# Design review: a nanobody against an SOS-response transcriptional repressor

Target, an SOS-response transcriptional repressor (possibly a single domain): MTESIVARNTKRIIDEKCYNKGAIGRKAGYDIKKFSNMLHGRKIITDIDVFNIANALEVEPNELFKE

Starting nanobody, numbered sequentially rather than by an antibody scheme: QVQLQESGGGLVMTGGSLRLSCAVSGRTSSNMPMAWFRQAPGKEREFVSGMYEKIGLTYSADSVKDRFTISRDKTKNTVYLQMNSLKPEDTAVYYCAATDDSAIDRFLRPDFYDYWGQGTQVTVSS

Modelled complex:
């Protein structure tokens, strides 16, 4: 089953920049459980979510769609 | 309700350029995810380039990102694909696609898009 492309890239950027997952989730406007569910494919990621996550990670939205 | 019509395809030599157009009717193109896909004979339809102005998203497949540019003319409600430095492997039918769906995680996938044009043939000769 194919992992969410946004979730995969979000986890990659958090790891590469040594960010704290919980801190990024809160900065994007989510509690830790909701953000965890997004990253593990248990919640649909919408256009607003991409906008919020990209802003929290300080990247352009296209960085979340790299294959 | 939403209708897409591609134009601008044709025969061009390797290294040449073409600009494809996708005329959008029924809805304003800036409010929808928009993408170009292509399909060569015997192959699956593949993502080429797409945009979604609502969230500032522009993305092109690695194989074309240095050569193809997607853009939009707001006054004509038209999306373009500028194709430069064309190669024989770019030969395909090119499709314009759009959707009302906000589940953008599927942006690169054909099954995300609800509206499709008829396609325009691009042939790149050696």
């Amino acid at each position: 089953m194919t992992e969410s492309i946004v979730a995969r890239n979000t986890k990659r950027i958090i790891d590469e920049k040594c960010y704290n997952k919980g801190a990024i989730g809160r900065k994007a406007g989510y509690d830790i459980k909701k953000f965890s569910n997004m990253l593990h494919g248990r919640k649909i990621i919408t256009d607003i979510d991409v906008f919020n996550i990209a802003n929290a990670l300080e990247v352009e939205p296209n960085e979340l769609f790299k294959e | 309700q939403v209708q897409l019509q591609e134009s601008g395809g044709g025969l061009v030599m390797t290294g040449g350029s073409l600009r494809l157009s996708c005329a959008v009717s029924g809805r304003t193109s800036s409010n929808m995810p928009m993408a170009w896909f292509r399909q060569a004979p015997g192959k699956e339809r593949e993502f080429v380039s797409g945009m979604y102005e609502k969230i500032g998203l522009t993305y092109s497949a690695d194989s074309v990102k240095d050569r193809f540019t997607i853009s939009r003319d707001k006054t004509k409600n038209t999306v373009y694909l500028q194709m430069n430095s064309l190669k024989p492997e770019d030969t395909a039918v090119y499709y314009c696609a759009a959707t009302d769906d906000s589940a953008i995680d599927r942006f690169l996938r054909p099954d995300f898009y609800d509206y499709w044009g008829q396609g325009t043939q691009v042939t790149v000769s050696s």

Nothing here has been assayed: all structures and effects on binding are a model's predictions.

## Variant 1

When the nanobody swaps Ser102 to Tyr and Leu108 to Gly are introduced, the predicted complex is far weaker. In the starting design, Ser102 makes a backbone hydrogen bond with target Asp47, and Leu108 rests against target Glu67. Tyrosine may crowd the first site while glycine empties the second, but the variant cannot be placed reliably enough to tell. The starting design remains the template.

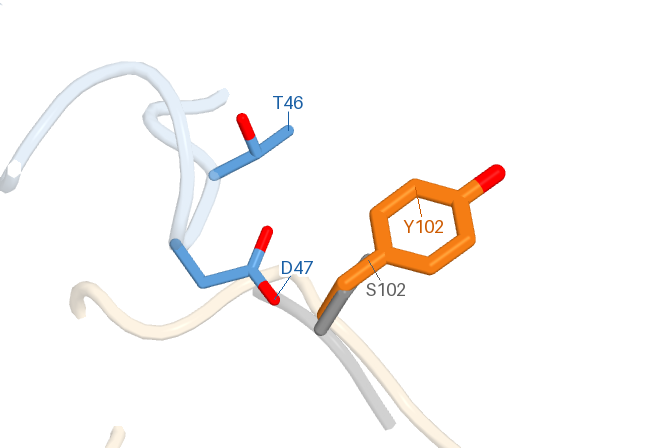
Ser102 to Tyr beside target Thr46 and Asp47, with the old side chain gray, the new one orange and target residues blue. Throughout, dashed lines are the polar contacts of just the one model drawn; the text counts only contacts that most of the models share.

## Variant 2

Predicted affinity after Tyr59 to Asn, Ala103 to Trp and Asp105 to Thr: sharply reduced. Tyr59 had covered target Asn62, Phe65 and Lys66, while Asp105 hydrogen-bonded to target Ser4 and the backbone of Ile5 and Val6. Both are replaced, and a large indole appears where alanine only grazed target Ile44 and Ile45. No dependable structure emerges to show which matters most.

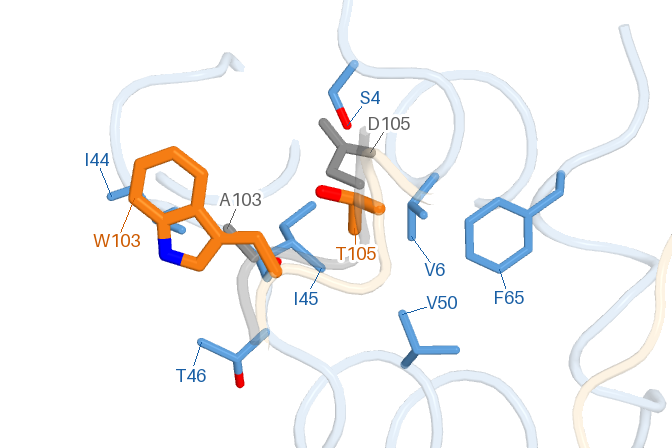
Asp105 to Thr and Ala103 to Trp, laid onto the template's pose near target Ser4, Val6, Ile44 and Ile45.

## Variant 3

Once Ala103 to Asn, Asp105 to Ile and Phe107 to Trp are in the sequence, affinity is expected to be much lower. Isoleucine cannot reproduce aspartate's side-chain hydrogen bonds, and tryptophan may fit poorly where Phe107 met target Phe65. Both explanations are tentative, since the binding geometry is uncertain.

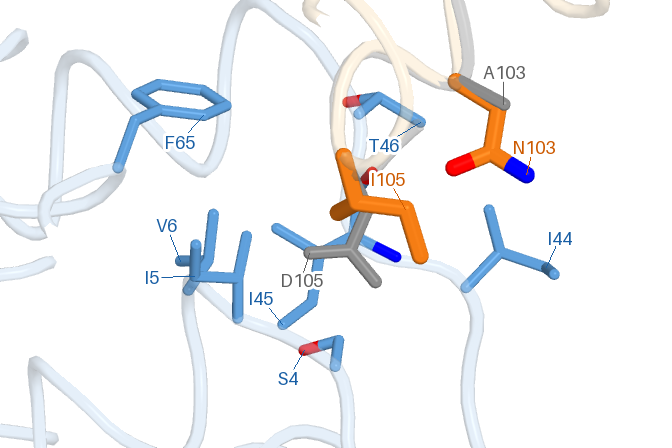
Asp105 to Ile and Ala103 to Asn near target Ser4, Ile5, Val6 and Ile44.

## Variant 4

When Lys54 to Asn, Ser102 to Leu and Asp105 to Thr are introduced, the modelled complex is weaker. Neutral Asn54 gives up the salt bridge to target Asp47. Thr105 touches target Ser4, Val6 and Ile45 but lacks aspartate's hydrogen bonds. Leu102 keeps the backbone bond to Asp47 and adds packing, so the lost polar contacts are the likelier cost.

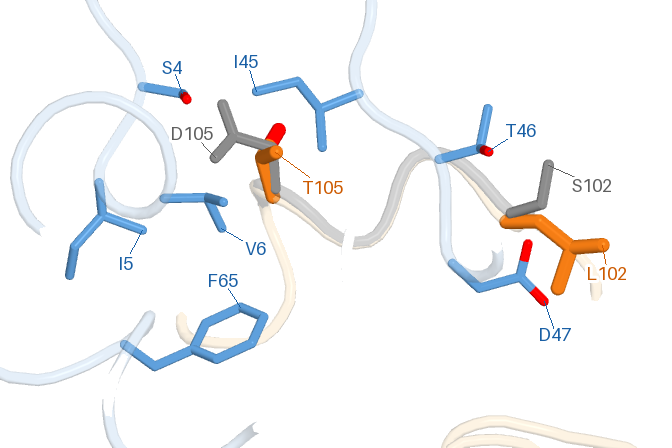
Asp105 to Thr and Ser102 to Leu with target Ser4, Val6, Ile45 and Asp47.

## Variant 5

Computed affinity after Ile55 to Leu and Ser102 to Gly: greatly reduced. Leucine, branched differently, keeps target Asp47 and Val50 but misses Phe51. Gly102 loses the backbone bond to Asp47, perhaps because the loop is more flexible, and binder Leu57 leaves target Pro61. New contacts elsewhere, including hydrogen bonds to target Asn62 and Glu67, apparently do not compensate.

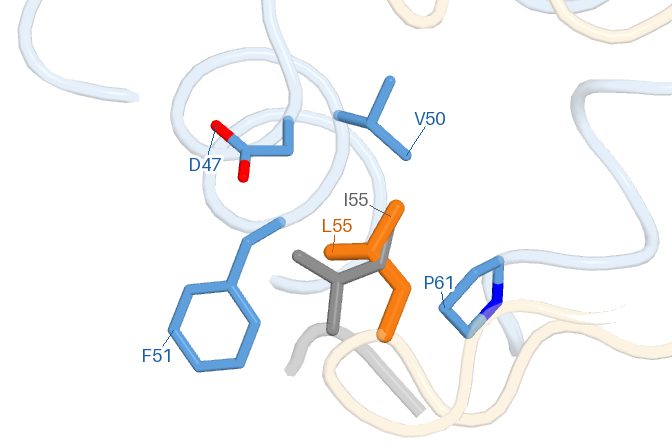
Ile55 to Leu among target Asp47, Val50, Phe51 and Pro61.

## Variant 6

Once Ser102 to Thr and Asp105 to Gln are in the sequence, predicted affinity is higher. Thr102 retains the backbone bond to target Asp47 and, with its extra methyl, also packs against it. Gln105 trades the hydrogen bonds around target Ser4 for bonds to the Ile45 backbone, and lies against Ser4, Ile44 and Ile45. Binder Tyr59 gains a bond to the target Glu67 backbone, and binder Ile104 reaches target Thr46.

Fastening CDR3 at two points along one stretch of backbone plausibly helps, though neither swap is tested alone. This variant becomes the template.

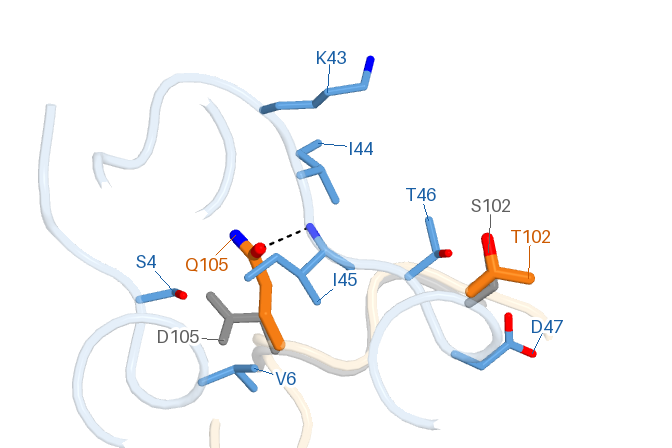
Asp105 to Gln and Ser102 to Thr with target Ser4, Ile44, Ile45 and Asp47.

## Variant 7

When Gly56 to Ser and Leu108 to Phe are introduced, the predicted complex is much weaker. Position 56 only skims target Pro61 either way, while position 108 moves from target Glu67 to Ile5 and Phe65. That hydrophobic pairing looks reasonable, and the contacts do not explain the loss.

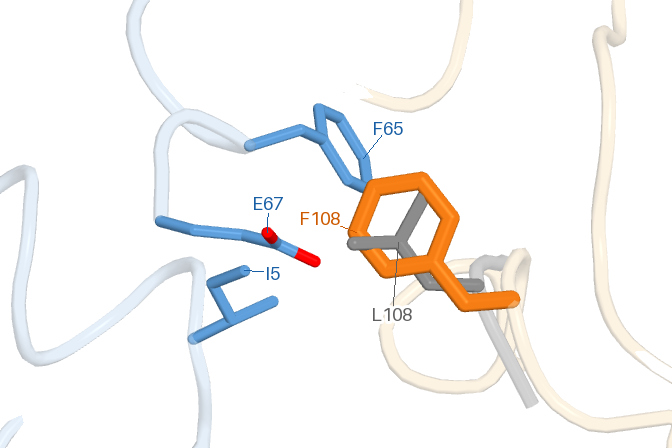
Leu108 to Phe near target Ile5, Phe65 and Glu67.

## Variant 8

Expected affinity after Ile55 to Trp and Thr102 to Ala: sharply reduced. Ile55 had fitted against target Asp47, Val50 and Phe51, where tryptophan may be too large. Alanine also offers Asp47 less surface than threonine did. The model finds no convincing arrangement to support either reading.

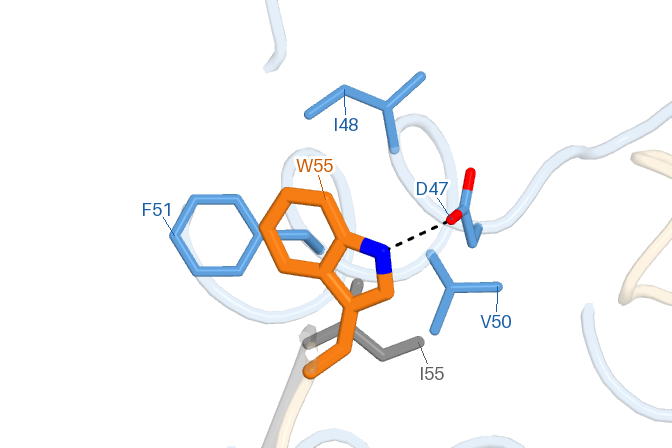
Ile55 to Trp beside target Asp47, Ile48, Val50 and Phe51.

## Variant 9

Once Lys54 to Arg, Thr102 to Ser and Gln105 to Asp are in the sequence, modelled affinity is lower. The two reversions restore their original contacts, and binder Tyr59 loses its bond to target Glu67. Arg54 keeps the positive charge but forms no lasting salt bridge with target Asp47, suggesting that geometry matters too. Its cost cannot be separated from that of the reversions.

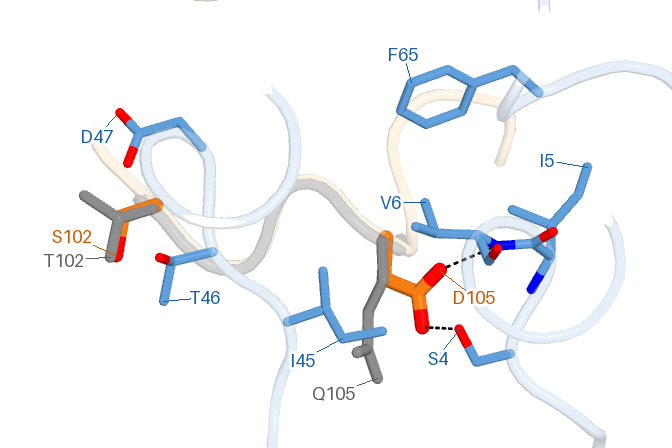
Gln105 to Asp and Thr102 to Ser with target Ser4, Val6, Ile45 and Asp47.

## Variant 10

When Lys54 to His and Ala103 to Leu are introduced, the computed complex is far weaker. Histidine, shorter and mostly neutral, hardly reaches target Asp47, and the salt bridge disappears. Leu103 now leans on target Ile44, while binder Gln105 loses its packing there and on Ile45. The leucine may be displacing a useful neighbor.

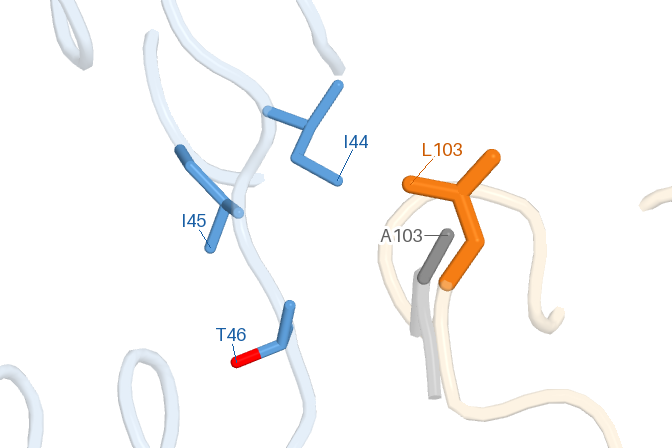
Ala103 to Leu beside target Ile44, Ile45 and Thr46.

## Variant 11

Predicted affinity after Leu57 to Val, Thr102 to Glu and Ile104 to Tyr: greatly reduced. With no trustworthy complex, only chemistry offers reasons. Valine shortens a side chain that spanned target Pro61, Asn62 and Phe65, and glutamate brings a like charge toward target Asp47. Tyrosine adds bulk and a hydroxyl where isoleucine met target Val50 and Phe65.

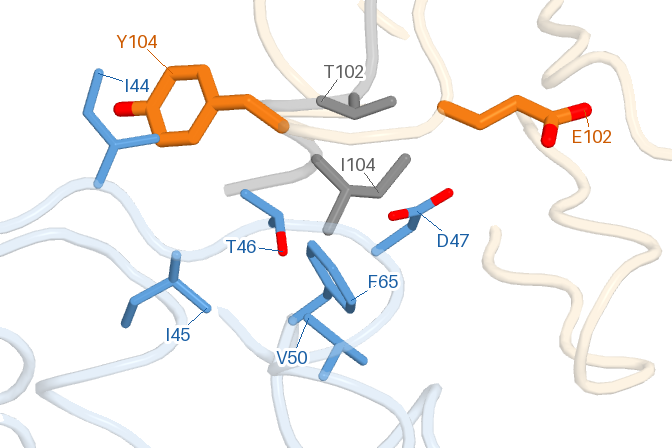
Ile104 to Tyr and Thr102 to Glu, laid onto the template's pose near target Asp47, Val50 and Phe65.

## Variant 12

Once Ala103 to Ile and Ile104 to Phe are in the sequence, expected affinity is about the same. Ile103 settles against target Ile44, Phe104 leaves target Val50 but gains a backbone bond with Ile45, and binder Leu108 reaches target Phe65. Meanwhile, binder Thr102 loses its hold on target Asp47, and binder Tyr59 its bond to target Glu67. Gains and losses seem to cancel, and the template stays.

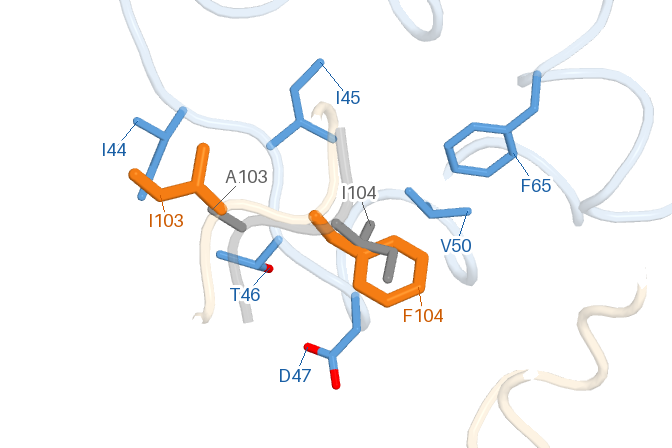
Ile104 to Phe and Ala103 to Ile with target Ile44, Ile45, Asp47 and Phe65.

## Variant 13

When Thr58 to Lys, Arg106 to Tyr and Pro110 to Glu are introduced, the predicted complex is tighter. Lys58, like threonine, only brushes target Asn62. Tyr106 gains a faint contact with target Ile44, and position 110 still has no steady partner. Binder Tyr59 gains packing on Asn62 but drops its bond to target Glu67. These contacts do not explain the improvement, which might reflect loop shape or charge. All three swaps enter the template.

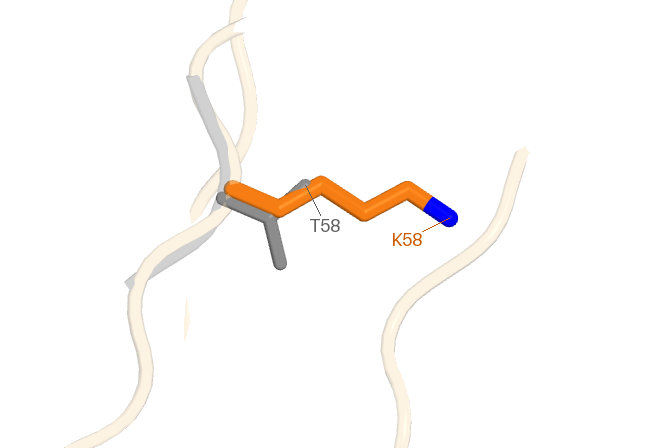
Thr58 to Lys, with no target residue close enough to draw.

## Variant 14

Modelled affinity after Tyr59 to Leu, Ile104 to Phe and Leu108 to Lys: sharply reduced. Leu59 loses target Lys66 and the hydrogen bond to the Phe65 backbone. Phe104 bonds to the target Ile45 backbone but leaves Val50 and Phe65, and binder Thr102 again releases target Asp47. Lys108 adds a salt bridge to target Glu67 and a bond to Phe65, apparently too little to offset these losses.

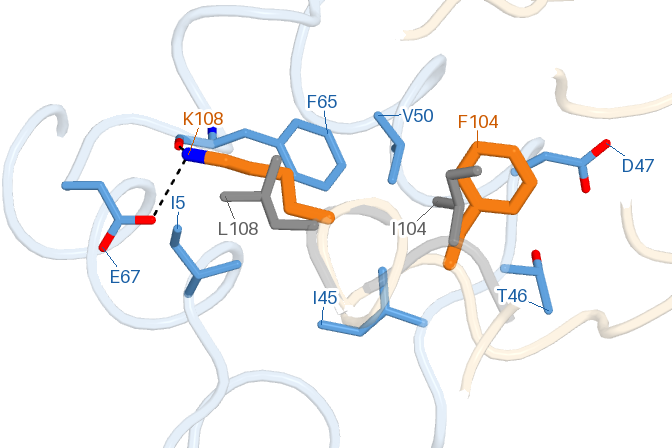
Ile104 to Phe and Leu108 to Lys with target Ile45, Asp47, Phe65 and Glu67.

## Variant 15

Once Ile104 to Phe and Leu108 to Arg are in the sequence, computed affinity is much lower. Phe104 keeps isoleucine's partners and adds a backbone bond to target Ile45. Arg108 pairs with target Glu67 and bonds to the Phe65 backbone. Only binder Thr102's packing on target Asp47 is lost, so the contacts explain the drop poorly. Desolvating a charge at 108 may cost more than the salt bridge returns.

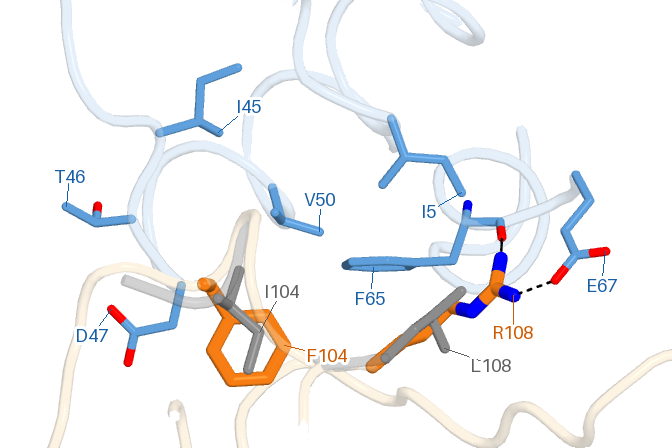
Ile104 to Phe and Leu108 to Arg with target Ile5, Ile45, Phe65 and Glu67.

## Variant 16

When Gly56 to Lys and Ile104 to Val are introduced, the modelled complex is tighter. The smaller Val104 keeps target Asp47 and Phe65 while releasing Thr46 and Val50. Lys56, like glycine, merely grazes target Pro61. The contacts show no clear gain, though valine might ease crowding and lysine might suit the target's nearby acidic residues. Both swaps join the template.

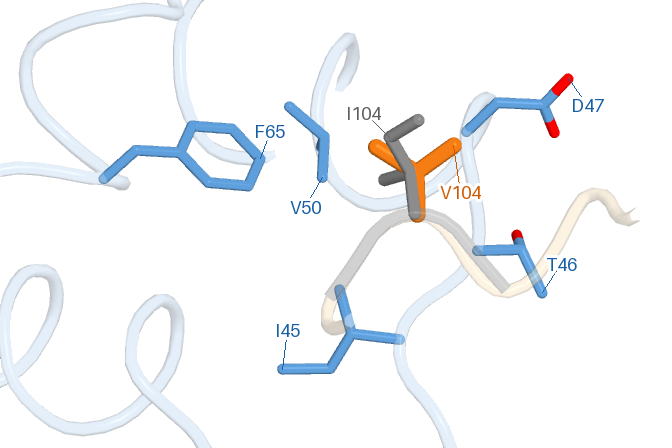
Ile104 to Val among target Thr46, Asp47, Val50 and Phe65.

## Variant 17

Predicted affinity after Ile55 to Arg and Thr102 to Met: greatly reduced. Arg55 leaves target Val50 and Phe51 for Ile48 and a salt bridge with Asp47. Binder Lys54 loses its own bridge, and binder Leu57 slips off target Asn62. Met102 keeps threonine's contacts, so the likelier problem is giving up hydrophobic packing merely to exchange one salt bridge for another.

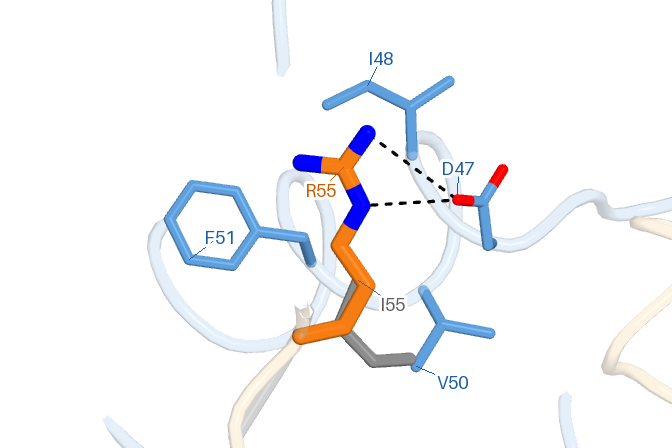
Ile55 to Arg beside target Asp47, Ile48, Val50 and Phe51.

## The resulting design

Variant 16 is the best overall, with predicted binding far better than the start. It carries Lys56, Lys58, Thr102, Val104, Gln105, Tyr106 and Glu110.

Its sequence: QVQLQESGGGLVMTGGSLRLSCAVSGRTSSNMPMAWFRQAPGKEREFVSGMYEKIKLKYSADSVKDRFTISRDKTKNTVYLQMNSLKPEDTAVYYCAATDDTAVQYFLREDFYDYWGQGTQVTVSS

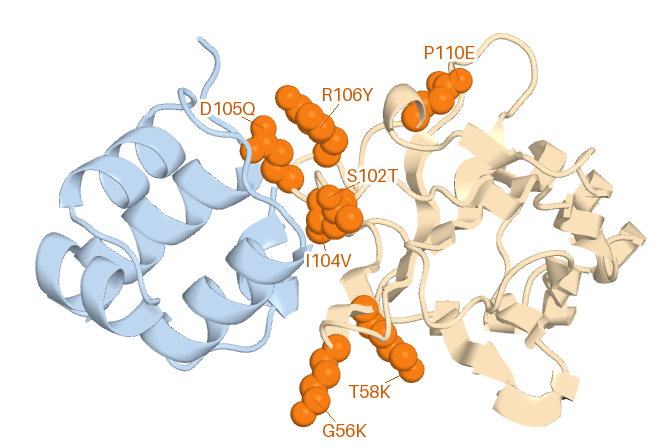
The final complex, with the target pale blue, the nanobody pale orange and side chains changed from the start as orange spheres.

## What this target wants

The predictions favor surrounding target Asp47 with a hydrogen bond from binder Tyr52, a salt bridge from Lys54 and a backbone bond from Thr102. Alongside that threonine, they favor Gln105, a polar side chain at the target's Ile44 and Ile45.

The rest is largely hydrophobic. Binder Ile55 covers target Val50 and Phe51, while binder Leu57, Tyr59, a compact Val104 and Phe107 gather around target Phe65. The swaps at binder positions 56, 58, 106 and 110 accompany predicted gains despite little direct contact.

The predictions discourage replacing binder Lys54, Ile55, Leu57, Tyr59 or Leu108, and show no benefit from enlarging Ala103 or placing an aromatic ring at 104. Every variant combines swaps, so these preferences are inferred. Preserving the contacts around target Asp47 and Phe65 appears more valuable than adding new salt bridges.